# Designing a minibinder against RimM

The target is the ribosome maturation factor RimM from an unclassified Hydrogenobaculum, and the sequence used here may cover just one domain of the protein. The site spans strands, loops and short helical stretches, with exposed aromatic side chains among charged ones. An 81-residue minibinder meets it mainly through two helices and its third strand.

Target sequence: MNDDRVIIGKFLSTFGLKGDLEVVFEFEEDIDFYIKNLKQIYLQNKQTKEFKAFNVTFKKHQNKVLCHIKGIDTVEMAKSFCNATIFASSKDLPRKEETVFLFELFGKKVKLDSGEELGRLTNVFKYANKDYLEIDFGKYIIPAEEPFLIKLDKDQIILSKDYILDLKS

Starting binder: GVYVIISRLDEEGRIVDEITLEEIEDEDARFFVKLVIRFALKFYDENTSQSERAELLRYMNFQKQRLAQLGYDADYADDPN

Co-folded model of the target and the binder:
């Protein structure tokens, strides 16, 4: 059993004059759950790895989510929390399905079916309703579909050499 | 401006020293830091949507997890001053 502390978001900036902080959460679908149910978060000291608990409330404000930390009532106090990673106890969070996300493949080596290495995957994005692979920070942009894509999973990323050459022509 | 601080970690995950990108000898770790830099620049771009920021946060945190396994950390922040 690992540590029951899970990353849920990050403080972005102070908001207003009374110590509120703008928050970005990893999963937007959980925001309503946090506003209703999540009353305690943790921040980790990077030097010691120790967690410190904080009592909080969350609220929506226009297109932002704000956090108020109990006892942090001025902008000067709140500034020290900017950029901090927000953790929560796993017992306080909604259950999630175990899935493999495409971003877990970023940095993996991309090979051609000839065996040659093309580079590393740096992004996957949608354009004009089609998915694309970005390799080596934009050196190659390849459609993420047959016949260009041969294999894309946790083990391998393989592209067709012949069809990649046709794109260049 | 957006900045990224790169650190070596001890076996317990504590920061030992700060280093430059060029000082990273592990090829995988160096690449993961480059990903964090790329994603951090977009994350703090004022035109980036909230949904895109959530995605980028997941991207960066995953790379930070992989970096920690290799003995490194890449801490990203925005200093408007």
């Amino acid at each position: 059993m690992n540590d029951d502390r899970v990353i849920i978001g990050k403080f972005l900036s102070t908001f207003g004059l009374k110590g509120d902080l703008e928050v970005v959460f990893e999963f937007e679908e959980d925001i309503d759950f946090y506003i209703k149910n999540l009353k305690q978060i943790y921040l980790q000291n990077k030097q010691t790895k120790e967690f410190k608990a904080f009592n909080v409330t969350f609220k929506k404000h226009q297109n932002k989510v704000l956090c108020h930390i109990k006892g942090i009532d001025t902008v000067e106090m709140a500034k020290s929390f900017c950029n901090a990673t927000i953790f929560a106890s796993s017992k306080d969070l909604p259950r999630k399905e175990e899935t493999v996300f495409l971003f877990e493949l970023f940095g993996k080596k991309v090979k051609l079916d000839s065996g040659e290495e093309l580079g590393r995957l740096t992004n996957v994005f949608k354009y004009a309703n089609k998915d694309y692979l970005e390799i080596d920070f934009g050196k190659y942009i390849i459609p993420a579909e047959e016949p260009f894509l041969i294999k894309l999973d946790k083990d391998q990323i393989i592209l067709s050499k012949d069809y990649i050459l046709d794109l260049k022509s | 401006g957006v900045y990224v601080i790169i650190s070596r970690l001890d076996e317990e995950g504590r920061i030992v020293d700060e280093i430059t990108l060029e000082e990273i000898e592990d090829e995988d770790a160096r690449f993961f830091v480059k990903l964090v830099i790329r994603f951090a620049l977009k994350f703090y771009d004022e035109n980036t949507s909230q949904s895109e920021r959530a995605e980028l946060l997941r991207y960066m945190n995953f790379q930070k997890q992989r970096l920690a396994q290799l003995g490194y950390d890449a801490d990203y922040a925005d200093d408007p001053n």

All structures and effects described here come from prediction, so real binding may differ. Each design is compared with the baseline, meaning the best design up to that point.

## Helix 2 and the target's Glu26 to Glu28 stretch

The first design combines F39A, R58V and D75S, and it comes out far behind in the prediction. In the starting binder, Phe39 rests against the target's Phe106, and Asp75 forms a salt bridge with the target's Lys46. The binder's Arg58 hydrogen bonds to the backbone of the target's Glu26 while lying along that residue, Phe27 and Phe103. With all three shortened, the binder has no reliable placement, so the new contacts cannot be described and no single replacement can be blamed. The starting binder remains the baseline.

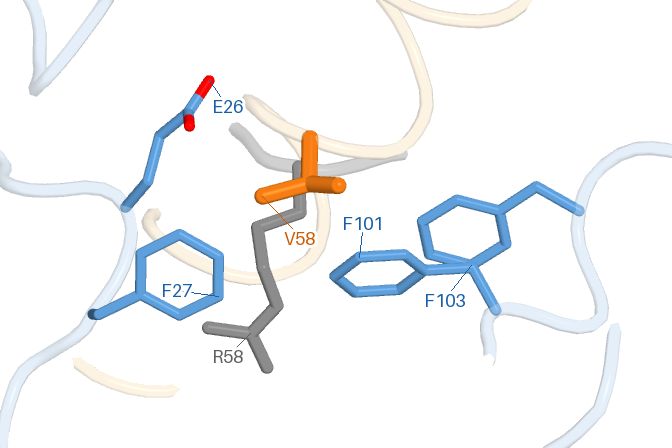
R58V near the target's Glu26, Phe27, Phe101 and Phe103, with the old side chain in gray, the new one in orange and target residues in blue. The close-ups each come from a single predicted structure, whose polar contacts are dashed; a bond that most other predictions lack is treated as absent in the text.

Q50R, in helix 2, is predicted to improve binding. The original glutamine only brushes the target around Glu28 and Asn63. Arginine lies against the target's Glu28, forms a salt bridge with it and hydrogen bonds to the backbone of Asn63. The binder's Ser51 gives up its own hydrogen bond to Glu28, but a long, positive side chain that reaches both the acid and the backbone appears to be worth the trade. Q50R joins the baseline.

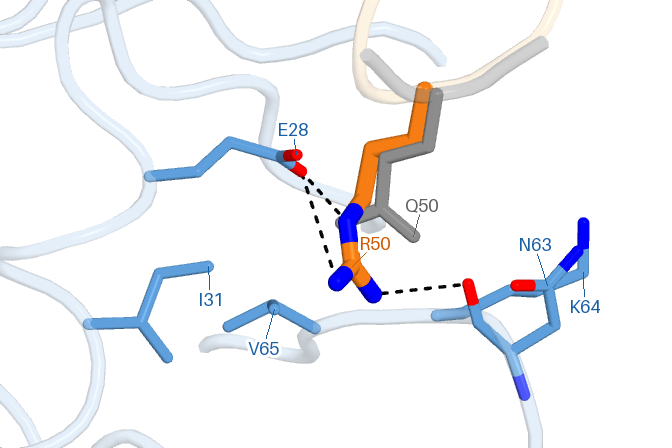
Q50R beside the target's Glu28, Ile31, Asn63, Lys64 and Val65.

## The binder loop near the target's Lys49

E12K leaves predicted binding about the same. The binder's Glu12 has no consistent contact, and lysine only grazes the target's Lys49. The position probably sits too far out for a charge reversal to matter, and the replacement is not kept.

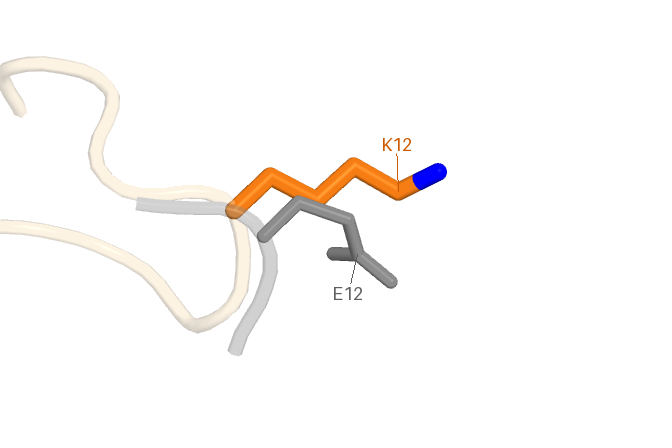
E12K, with no target residue close enough to be drawn.

Next door, G13I is predicted to impair binding severely. The binder's Gly13 makes a backbone hydrogen bond to the target's Lys49, whereas isoleucine holds no lasting contact. Glycine allows backbone angles that are difficult for a beta-branched residue, so the loop may need it to take the right shape. Gly13 stays.

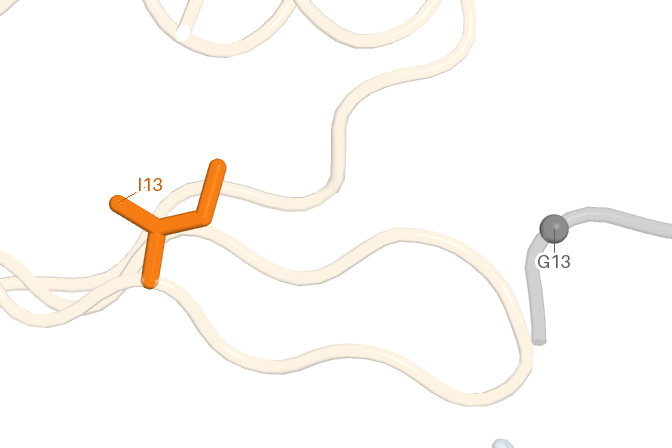
G13I, with the old binder laid onto the new pose and no target residue close enough to be drawn.

## Helix 1 and the surface around the target's Phe137

With K34S, R38Y and Y76F together, the binder is predicted to bind more tightly. In helix 1, Ser34 touches the target's Phe137 just as lysine does. Tyr38 exchanges the arginine's salt bridge to the target's Glu134 for a hydrogen bond, and it lies against both Glu134 and Phe137. In strand 3, Phe76 keeps the contact with the target's Lys10 and adds a backbone hydrogen bond to it, while the binder's Tyr44 loses contact with the target's Leu12.

Tyrosine plausibly suits a spot where an acid adjoins an aromatic ring, since it offers both a hydroxyl and a flat face. Still, the gain belongs to the group, and all three replacements enter the baseline.

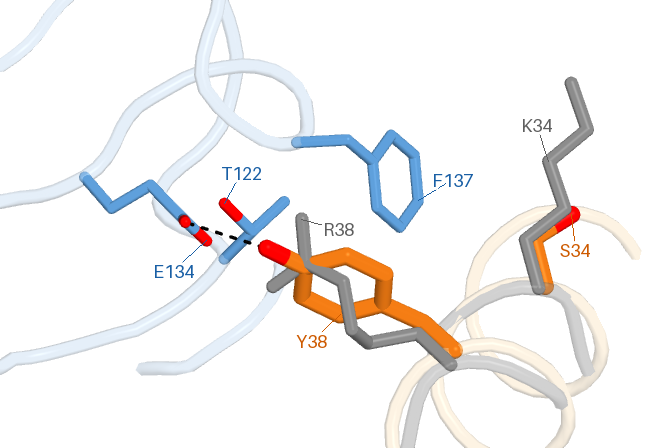
R38Y and K34S near the target's Thr122, Glu134 and Phe137.

The prediction is essentially unchanged by E27D. The binder's Glu27 forms a salt bridge with the target's Arg120, which the shorter aspartate hardly reaches. That bridge may be dispensable because the binder's Asp28 also pairs with Arg120. The baseline keeps glutamate.

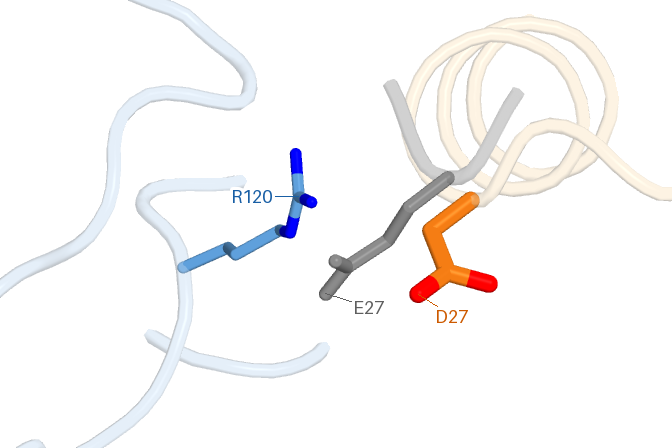
E27D beside the target's Arg120.

F31S comes out behind in the prediction. The binder's Phe31 covers the target's Gly107, Arg120, Thr122 and Phe137, and serine retains only Arg120. Elsewhere, the binder's Glu27 gains a salt bridge to the target's Lys109, while its Arg66 comes close to the like-charged Lys108. The likeliest cause of the drop is the loss of a broad nonpolar face that a small hydroxyl side chain cannot supply. Phe31 is retained.

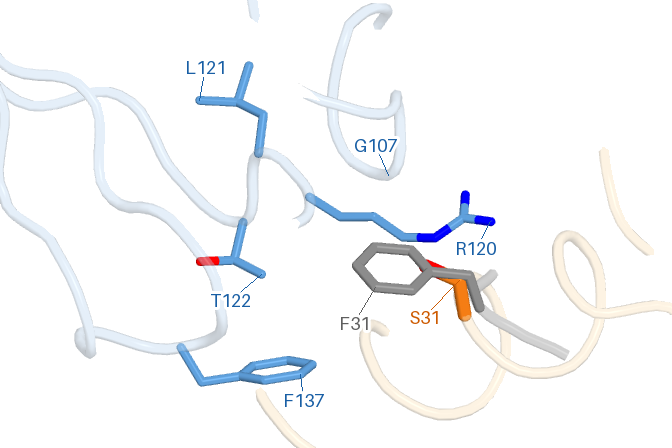
F31S among the target's Gly107, Arg120, Leu121, Thr122 and Phe137.

F39N makes no appreciable difference to predicted binding. The binder's Phe39 leans on the target's Phe106, and asparagine has no regular partner there, so this ring seems to matter less than Phe31. It also hints that losing the ring is not enough to explain the first design's result, although alanine is never tested alone. The baseline is unchanged.

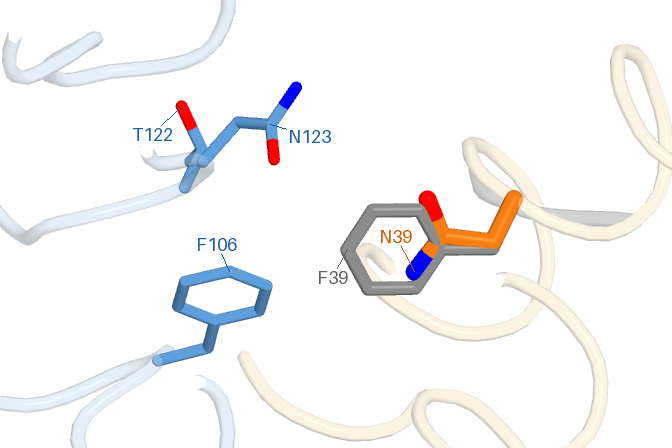
F39N near the target's Phe106, Thr122 and Asn123.

## Nonpolar contacts along both helices

The L57Y design is predicted to bind more weakly. In helix 2, Leu57 nestles against the target's Gly9, Lys10, Val24 and Glu26. Tyrosine reaches Ile7 and hydrogen bonds to the backbone of Gly9, but it leaves Val24. The binder's Ala54 picks up the target's Glu28, while its Phe43 loses the target's Lys10 and its Asn61 loses a hydrogen bond to Glu26. The larger ring seems to disturb its neighbours more than its new contacts repay, and leucine stays.

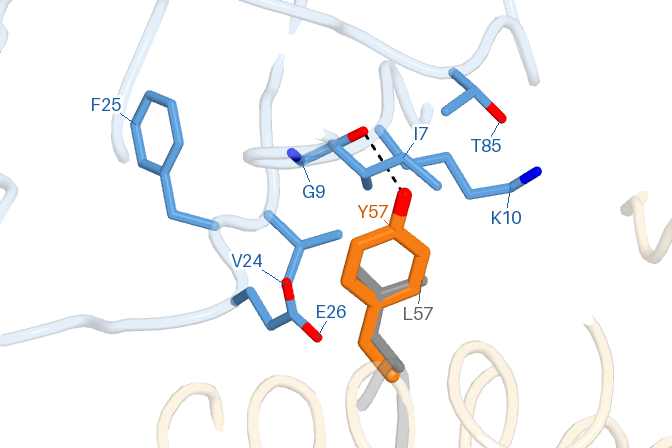
L57Y near the target's Ile7, Gly9, Lys10, Val24 and Glu26.

Shrinking a helix 2 side chain with F62V is predicted to impair binding. Valine touches the same target residues as phenylalanine, Phe103 and Glu104. New contacts even appear, including hydrogen bonds from the binder's Gln63 and Arg66 to the target backbone at Phe106 and Glu104, respectively. The contacts alone therefore do not explain the result. Valine may bury less surface, and it is a poorer helix former. Phe62 remains.

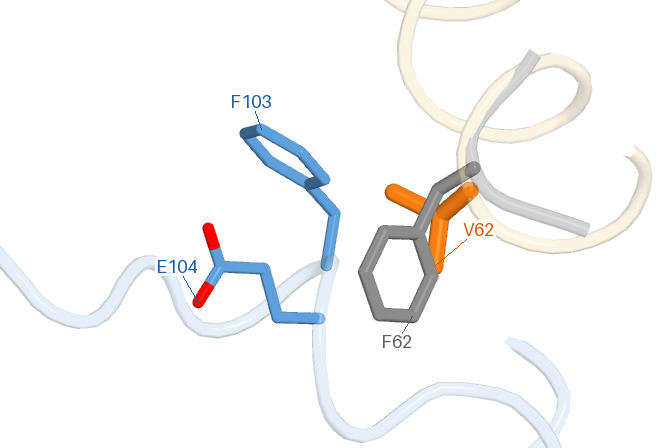
F62V against the target's Phe103 and Glu104.

Back in helix 1, S34M comes out level with the baseline in the prediction and is not adopted. Methionine touches the target's Phe137, as serine and lysine do. Such different side chains making the same contact suggests a tolerant position.

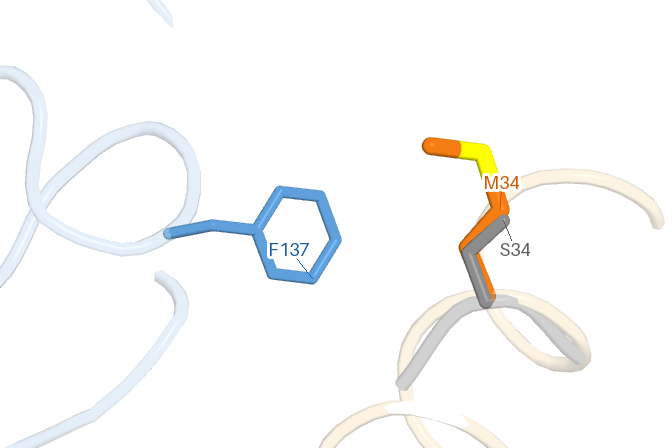
S34M next to the target's Phe137.

Combining Y38M, S51I and R58Y puts the design behind in the prediction. Met38 keeps the target's Phe137 but loses Glu134, while Ile51 makes fuller contact with the target's Glu28 than serine does. Tyr58 lies against the target's Glu26, Phe27 and Phe103 without the arginine's hydrogen bond to the backbone. The binder's Leu35 and Phe62 also lose the target's Phe106 and Phe103, respectively. Giving up hydrogen bonds for nonpolar contact may be the problem, but the replacements cannot be judged separately, and none is kept.

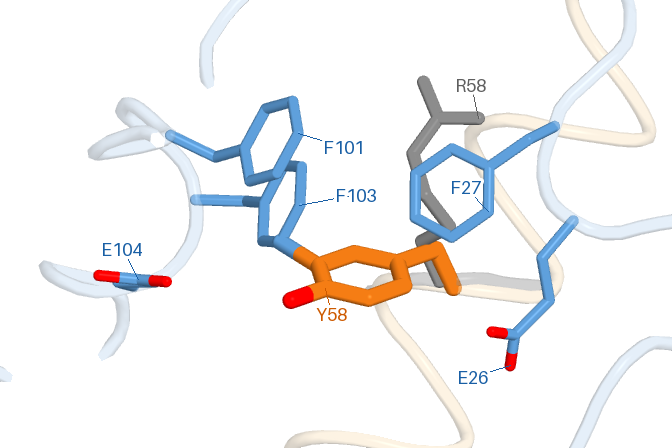
R58Y beside the target's Glu26, Phe27, Phe101, Phe103 and Glu104.

## Contacts across the loop, helices and strand 3

A design carrying R14Q, D28S and F76H is predicted to bind more weakly. In the binder's loop, Gln14 skims the target's Gln47, Thr48 and Lys49 much as arginine does. His76 preserves both the side-chain contact and the backbone hydrogen bond with the target's Lys10. The clearest change is that Ser28 cannot make the aspartate's salt bridge with the target's Arg120. That makes D28S a suspect, though it is not isolated, and all three are dropped.

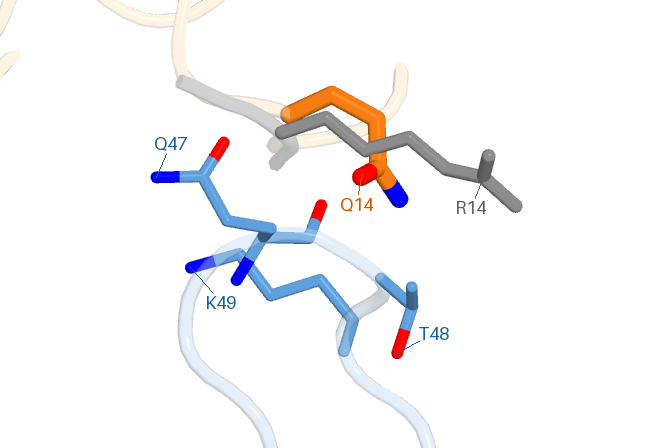
R14Q near the target's Gln47, Thr48 and Lys49.

L35W also falls behind in the prediction. In helix 1, Leu35 fits against the target's Phe106, Thr122 and Phe137. Tryptophan loses these and makes only glancing contact with Asn123, and the binder's Tyr38 comes away from the target's Glu134. The indole is probably too bulky for the space and shifts the helix. The baseline keeps Leu35.

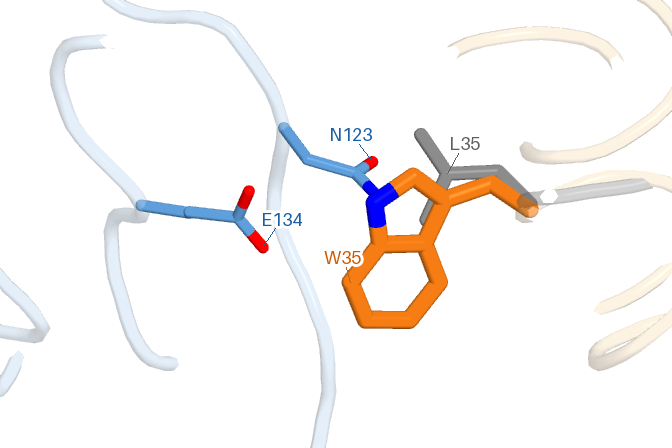
L35W near the target's Asn123 and Glu134, with the old binder laid onto the new pose.

In strand 3, D78Y comes out ahead in the prediction. Aspartate and tyrosine both hydrogen bond to the target's Asn83 through their backbone, so the contacts offer no explanation. Tyrosine generally favors strand conformations more than aspartate and might steady this segment, but that is conjecture. D78Y is carried into the baseline.

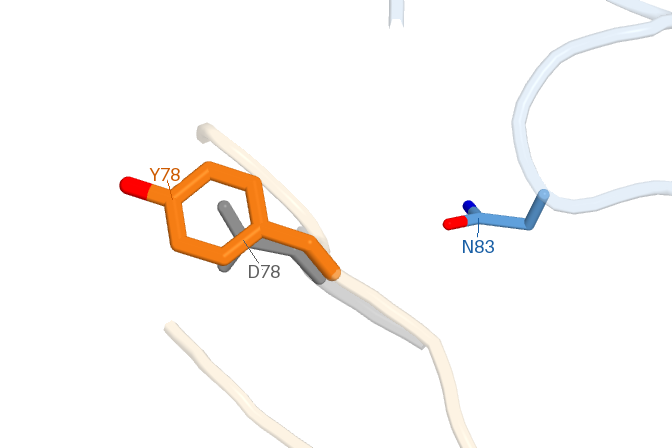
D78Y beside the target's Asn83.

Together, R14G, R50S and A54R are predicted to impair binding greatly. Residue 14 of the binder has only slight contact either way. Ser50 loses the salt bridge to the target's Glu28 and the hydrogen bond to the Asn63 backbone. Arg54 lies against the target's Phe25 and Glu28, where alanine sits against Glu26. Losing Arg50 probably contributes, given the result with Q50R, but crowding at position 54 or a looser loop could add to it. The baseline stands.

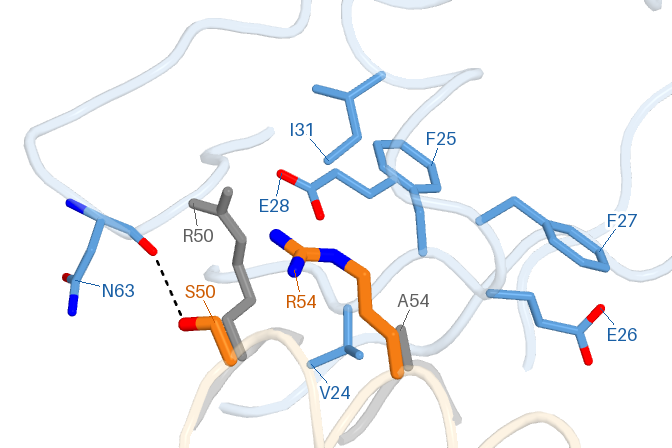
A54R and R50S near the target's Val24 to Glu28, Ile31 and Asn63.

With I15F, Y59F and F62T, the design is predicted to bind far more weakly. Phe15 makes firmer contact with the target's Gln47 than isoleucine does, and Phe59 keeps the tyrosine's contacts with the target's Phe103 and Phe106. Thr62, however, loses the target's Glu104 and scarcely reaches Phe103. The binder's Leu35 also loses Phe106, while its Arg66 gains a hydrogen bond to the Glu104 backbone. As with valine, a small beta-branched residue seems a poor substitute for Phe62, although the other replacements may share responsibility. None is carried forward.

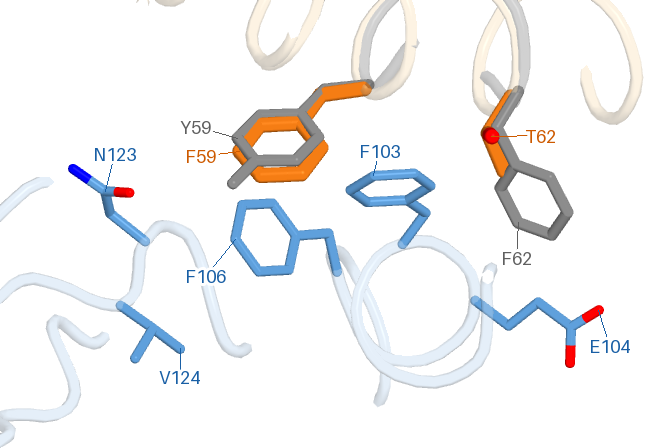
Y59F and F62T near the target's Phe103, Glu104, Phe106, Asn123 and Val124.

## The interface as a whole

The best design carries K34S, R38Y, Q50R, Y76F and D78Y. It comes out far ahead of the starting binder in the prediction, and its interface is modelled with confidence.

Final binder: GVYVIISRLDEEGRIVDEITLEEIEDEDARFFVSLVIYFALKFYDENTSRSERAELLRYMNFQKQRLAQLGYDADFAYDPN

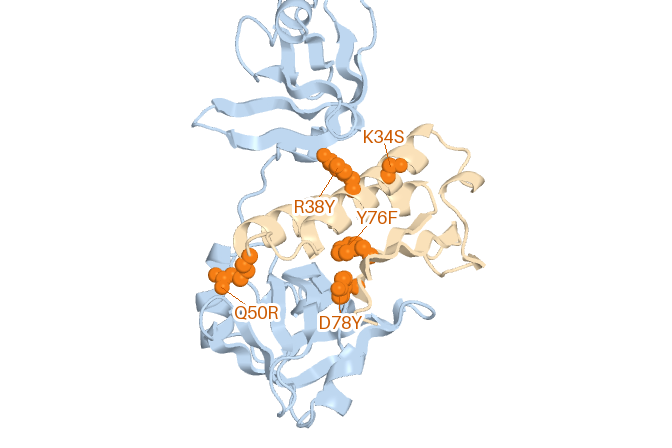
The whole final complex, with the target in pale blue, the binder in pale orange and the side chains that differ from the start as orange spheres.

The predictions favor nonpolar side chains of well-matched size. On binder helix 1, that means a ring at 31 and leucine at 35, facing the target's Thr122 and Phe137. On helix 2, it means leucine at 57 against the target's Gly9 and Val24, and a ring at 62 against its Phe103.

Among polar contacts, the clearest predicted preference is for arginine at binder position 50, reaching the target's Glu28 and Asn63. The binder's Asp28, Tyr38 and Arg58 look worth keeping for the target's Arg120, Glu134 and Glu26 backbone, respectively, though that evidence comes from combined replacements, as it does for Phe76. Glycine at binder position 13 and tyrosine at 78 are also favored, possibly for their effects on the backbone.

Binder positions 12, 27, 34 and 39 tolerate the single replacements tried. What the predictions argue against is putting a bulky ring at 35 or 57, shrinking the rings at 31 or 62, or placing a branched side chain at 13.